Student: The target is bacterial orotate phosphoribosyltransferase.

Target sequence: MTDRERLFEILYTKSFMYREVPPFKLVSGRESFYYFDCKATTLDPEGCTLTGKLMFQAVKDLGCQACGGLTLGADPIALAASLEAFRNGAIIKPLIVRKEPKKHGTQKWIEGVLEGVKDVVVIDDVITTGGSTITAIERMRESGLNVIRAAVVVDREEGGREAIEATGVQVIALFSRADFDKRRKA

Starting minibinder: RRDEENREYYERMLRAVEVIAEVMRSEDMSDAERREMIESMERRIQEARRNGRLTEEQVEELMALLRRR

A model of the two together, with the target as the first chain:
Amino acid sequence: MTDRERLFEILYTKSFMYREVPPFKLVSGRESFYYFDCKATTLDPEGCTLTGKLMFQAVKDLGCQACGGLTLGADPIALAASLEAFRNGAIIKPLIVRKEPKKHGTQKWIEGVLEGVKDVVVIDDVITTGGSTITAIERMRESGLNVIRAAVVVDREEGGREAIEATGVQVIALFSRADFDKRRKA
Amino acid sequence: RRDEENREYYERMLRAVEVIAEVMRSEDMSDAERREMIESMERRIQEARRNGRLTEEQVEELMALLRRR
Repeated sequence: MTDRERLFEILYTKSFMYREVPPFKLVSGRESFYYFDCKATTLDPEGCTLTGKLMFQAVKDLGCQACGGLTLGADPIALAASLEAFRNGAIIKPLIVRKEPKKHGTQKWIEGVLEGVKDVVVIDDVITTGGSTITAIERMRESGLNVIRAAVVVDREEGGREAIEATGVQVIALFSRADFDKRRKA
Repeated sequence: RRDEENREYYERMLRAVEVIAEVMRSEDMSDAERREMIESMERRIQEARRNGRLTEEQVEELMALLRRR
């Protein structure tokens, strides 16, 4: 079983549910048969480790000095990817994009070590509408950073990729809703 | 089958346009950034028309929504 296959099984088992009756009610008020809570995987030691491995592989050749996203879903992913990079002789610094601006200090939105950081990858766990990822992009850009790619664990295929890519940032997704649907029907 | 695929893709694009409209209302976005987002989404919609993923009617509806404030 490859690292990718093992991570998928953890996500499927711990982070994914399918339910038609009743459907899940999203924060937007819309209904969906699909439920994702990636934190059940990214805060699991094996899941966290594998997520870091796959994320590092996804971004290692992009030329980024850092990665991160809107707190909290992105934080374990960014850190896990940074640790994997270090194990492989590379430096990718983890960042945390705040939901609320700092009242004090030099950085309004970003927690992290920014010396030498210009090109960054925005991270998210699940893209639904893409809103949280876009928020992170805007705050990274406001902070003078160049966002070169978005890297996410799950693309729900509900418009979020399209919205994010309209900002000029292409999306890499480790998995899509279609992958889970195929596994569910098998 | 094609009609179902067109409808599914249209609904996905509609949701994306709705998010983009909300983002463009942000005080933190410049007029140049707004123009680039509109143009980027227009290019995606046009590509979908050329590839048969959207019907002409669906393209017209998405363009109208994208261009409204």

Tutor: Every structure and every shift in binding here is a computational prediction, unconfirmed by experiment.

Student: The first step mutates the binder's first helix with V19S and I20Y. What happens?

Tutor: The modelled interface deteriorates. In the parent, V19 rests on target T129 and A163, and I20 on target A163 and A166. The variant cannot be placed reliably. Serine gives up nonpolar surface and tyrosine adds bulk, so either could spoil the fit.

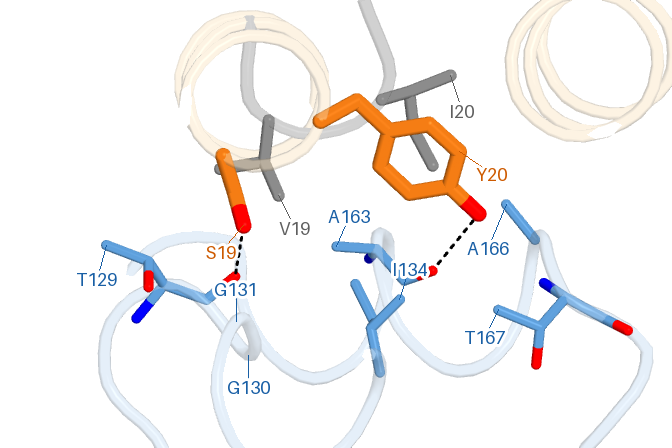
V19S and I20Y near target T129, A163 and A166, with old side chains gray, new ones orange and target residues blue. These views use one predicted model apiece and draw its polar contacts as dashes; only those that persist from model to model count as bonds in the text.

Student: What about E8D, in the same helix?

Tutor: It is predicted to bind worse. E8 only grazes target R177, whereas the shorter aspartate forms a salt bridge with it. However, binder A16 loses contact with target G159, so the new charge pair may come at the expense of packing.

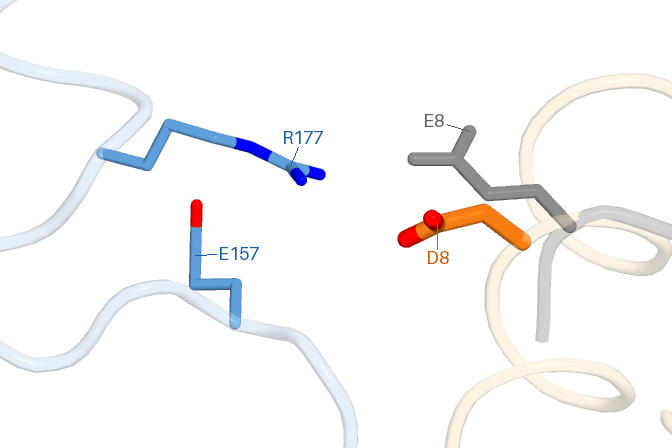
E8D with target E157 and R177.

Student: And I20L with S40N, one in each of the first two helices?

Tutor: The modelled interface improves greatly, and this becomes the parent. L20 covers target A163 and A166, as isoleucine did. N40 keeps serine's contact with A166 and adds a hydrogen bond to its backbone. The longer polar side chain plausibly helps, but leucine's shape may also contribute.

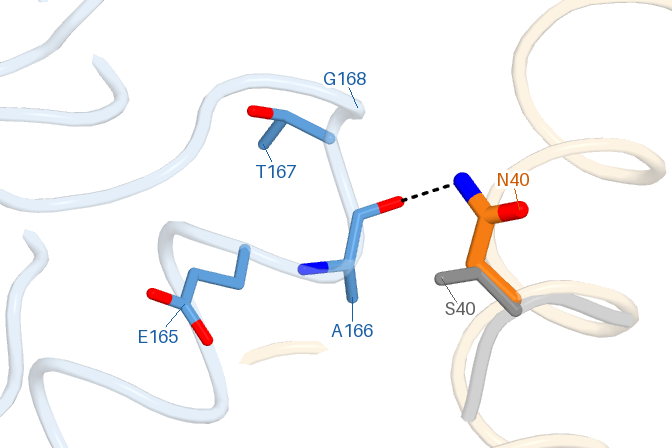
S40N beside target E165, A166 and T167.

Student: How do Y9F and R12I fare in the first helix?

Tutor: They are predicted to diminish binding sharply. Position 9 hardly reaches target E162 with either ring. R12 lies against target E157, E158 and E162, forming a salt bridge with E162, while isoleucine merely brushes this acidic patch. Losing the charge is the likelier cause, though the mutations come together.

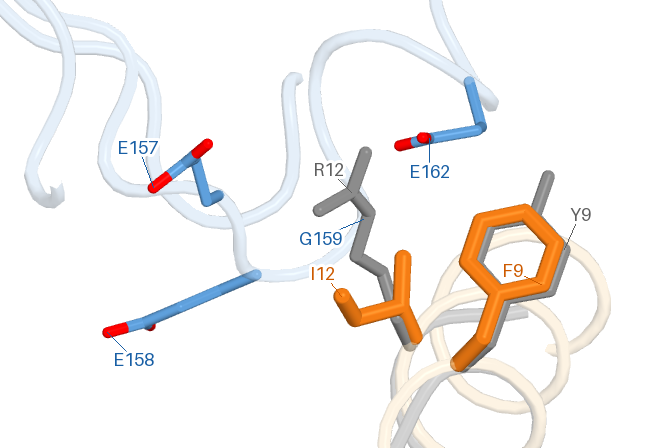
R12I and Y9F near target E157, E158 and E162.

Student: What do L20H and N40E do?

Tutor: The variant is predicted to bind far worse, and has no dependable pose. Histidine brings polarity to where leucine meets target A163 and A166. Glutamate cannot donate asparagine's hydrogen bond to the A166 backbone. Either could be responsible.

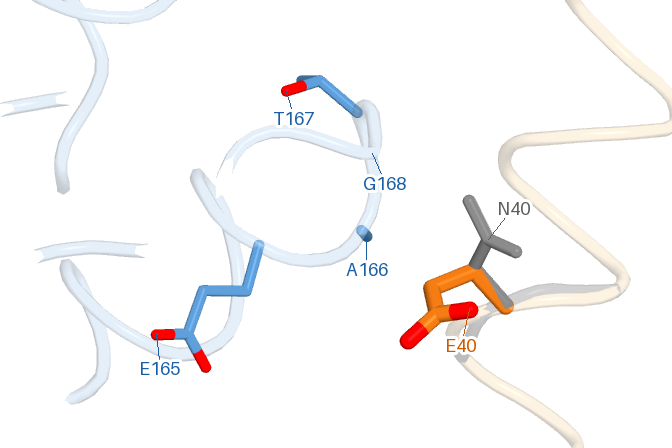
N40E laid onto the parent's pose, near target E165 and A166.

Student: Next is V23F in the first helix, with M29E in the following loop.

Tutor: The modelled interface deteriorates badly. V23 touches target I134, and phenylalanine extends to G131 and E138 too. M29 scarcely meets target E138, but glutamate presses a like charge against it. Binder A16, L20 and M41 also lose contacts, suggesting that bulk, repulsion or both shift the helices.

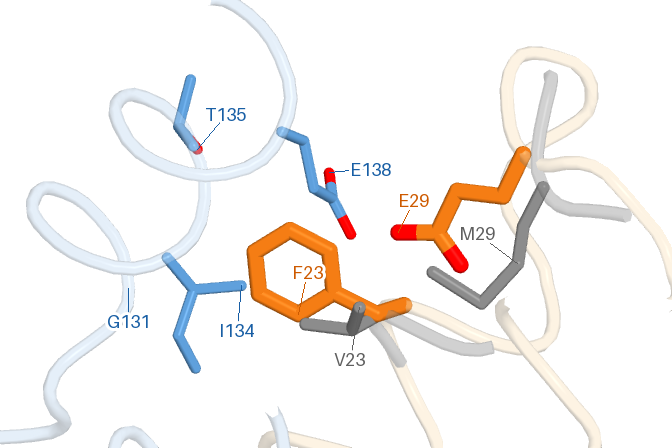
V23F and M29E near target G131, I134 and E138.

Student: Suppose we pair L20V with M41G in the second helix?

Tutor: Predicted binding falls steeply, and no convincing complex emerges. In the parent, L20 contacts target A163 and A166, and M41 contacts E162 and A166. Both mutations remove nonpolar surface there, and glycine may also loosen the helix.

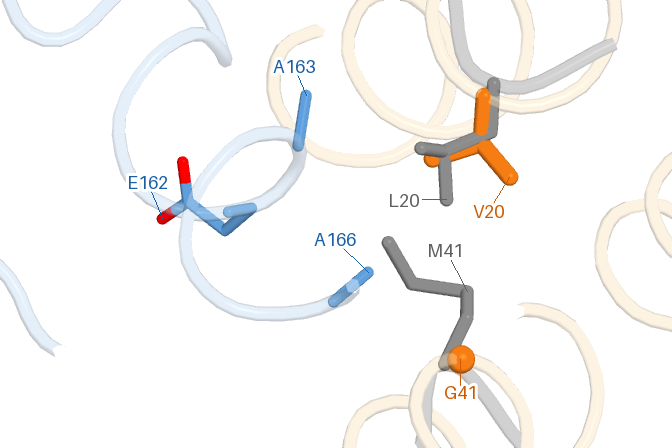
L20V and M41G laid onto the parent's pose, near target E162, A163 and A166.

Student: And R12Y with R15L?

Tutor: This pair is predicted to bind much worse, leaving the binder's placement uncertain. R15 sits against target R30, so leucine removes a like-charge pairing along with that arginine contact. Tyrosine cannot keep R12's salt bridge to target E162. That loss fits the R12I result, although neither step isolates it.

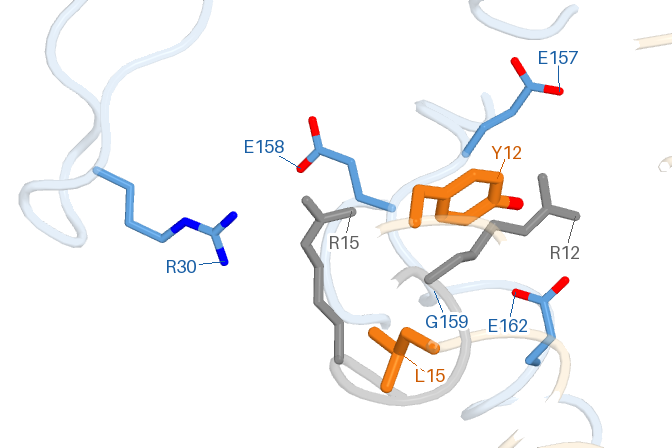
R12Y and R15L near target R30, E158 and E162.

Student: What comes of Y9R and N40D?

Tutor: The modelled interface suffers a large setback, with no trustworthy pose. Y9 has only a glancing contact with target E162. Aspartate resembles asparagine in size but, like glutamate, lacks the donor for the target's A166 backbone and brings negative charge near its E165. That is a plausible cause, though Y9R may contribute.

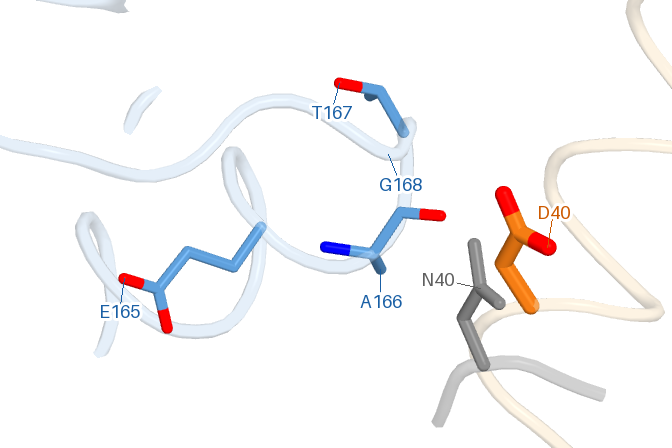
N40D beside target E165 and A166.

Student: How about M37Y alone, in the second helix?

Tutor: It is predicted to boost binding, and becomes the new parent. Methionine contacts target T167. Tyrosine keeps that contact, leans on target E138, and hydrogen bonds to E138 and R141. Its hydroxyl can both donate and accept, which suits these opposite charges and apparently outweighs losing binder L20's contact with A163 and M41's with E162.

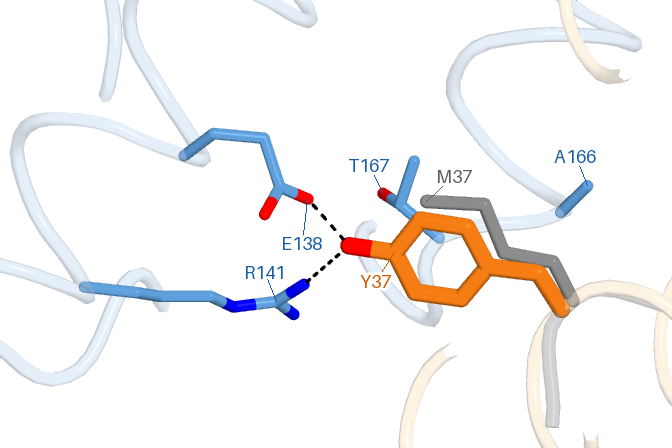
M37Y with target E138, R141 and T167.

Student: What does tyrosine do in the first helix, as V19Y?

Tutor: There the design is predicted to bind far worse. Valine sits on target T129 and A163; tyrosine keeps T129 but trades A163 for G131 and I134. Binder R15 also loses its contact with target R30, and Y37 its packing against E138. The ring seems too large for the existing arrangement.

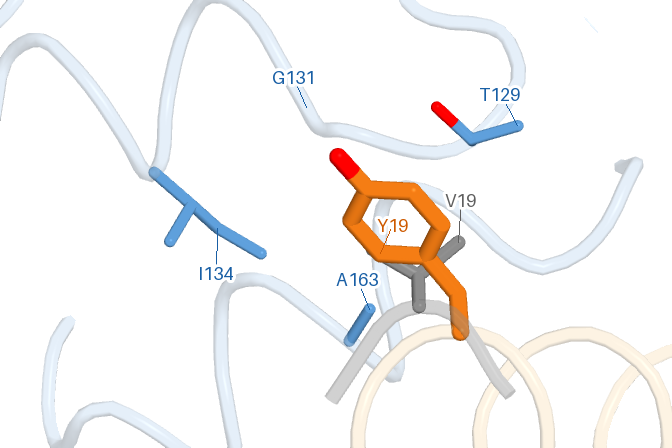
V19Y among target T129, G131, I134 and A163.

Student: What about reversing a charge in the second helix, with E33K?

Tutor: Predicted binding is essentially unchanged, so the parent stays. E33 lies near the like charge of target E138, and lysine forms a salt bridge with it instead. Binder E27 also comes against E138, perhaps offsetting the benefit.

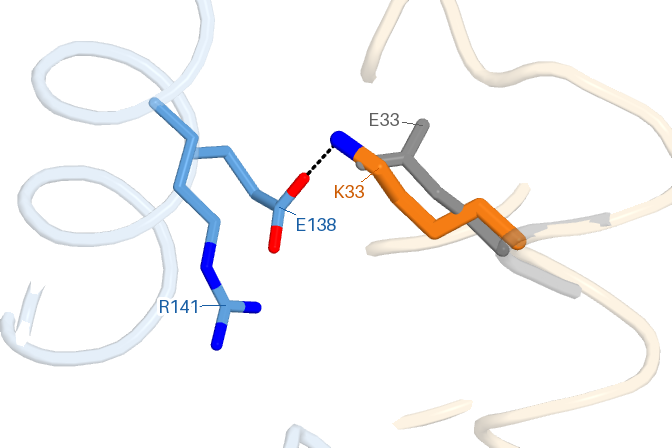
E33K near target E138 and R141.

Student: And E33K together with M29L in the loop?

Tutor: Again the modelled interface holds about level, and neither is kept. The K33 salt bridge and E27 contact recur, and leucine settles against target E138, which methionine only skims. That extra contact makes no evident difference.

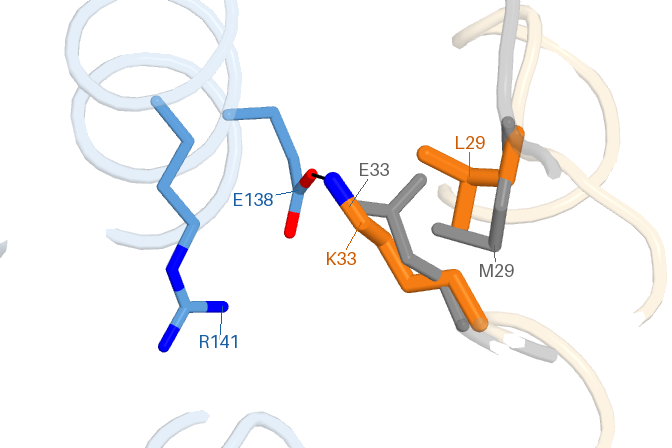
E33K and M29L near target E138 and R141.

Student: What happens with R12K?

Tutor: It is predicted to bind about as well as the parent, which keeps arginine. Lysine loses the contact with target E157 but retains E158, G159 and the salt bridge to E162. Alongside the isoleucine and tyrosine variants, this suggests that the positive charge is what matters.

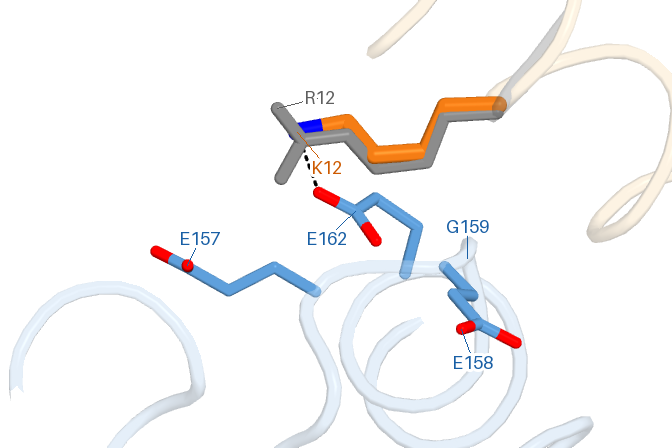
R12K beside target E157, E158, G159 and E162.

Student: And E27L, in the loop?

Tutor: It is predicted to diminish binding severely, and no reliable pose remains. E27 has no consistent contact with the target in the parent, so the contacts don't explain this.

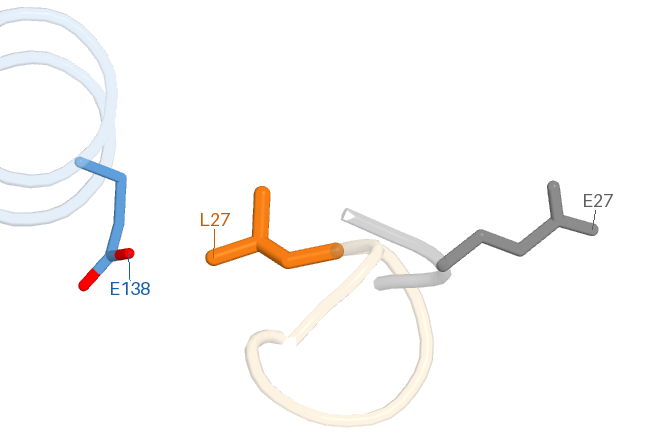
E27L laid onto the parent's pose, with target E138.

Student: Which design comes out best overall?

Tutor: The one carrying I20L, M37Y and S40N. It is predicted to bind far better than the start, with a confidently modelled interface.

Its sequence: RRDEENREYYERMLRAVEVLAEVMRSEDMSDAERREYIENMERRIQEARRNGRLTEEQVEELMALLRRR

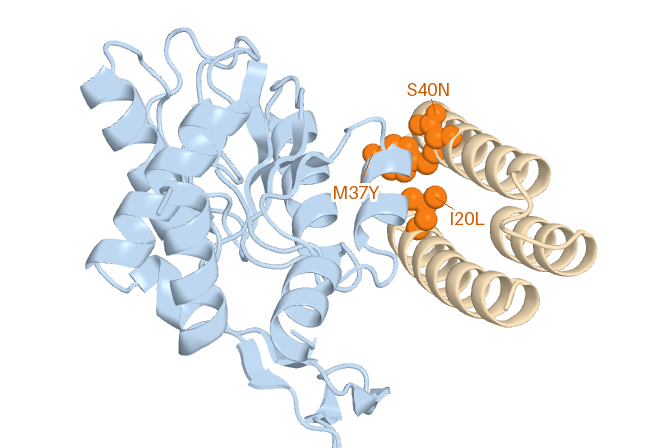
The final complex, with the target pale blue, the binder pale orange and side chains that differ from the start as orange spheres.

Student: So what does this target want from a binder?

Tutor: The predictions favor small to medium nonpolar side chains in the middle: binder A16, V19, L20, V23 and M41, against target G159, A163, A166, T129 and I134. Around them, they favor a positive residue at binder position 12 for target E162, asparagine at 40 for the A166 backbone, and tyrosine at 37 for E138 and R141. Binder E18 and R44 also form salt bridges with target R30 and E165, though neither is varied here.

They disfavor tyrosine at binder position 19 and leucine at 27. With less certainty, since those mutations come in pairs, they also argue against rings at 20 or 23, smaller side chains at 19, 20 or 41, acids at 29 or 40, and an uncharged residue at 12. An added salt bridge, as at 8 or 33, is not by itself enough to improve predicted binding.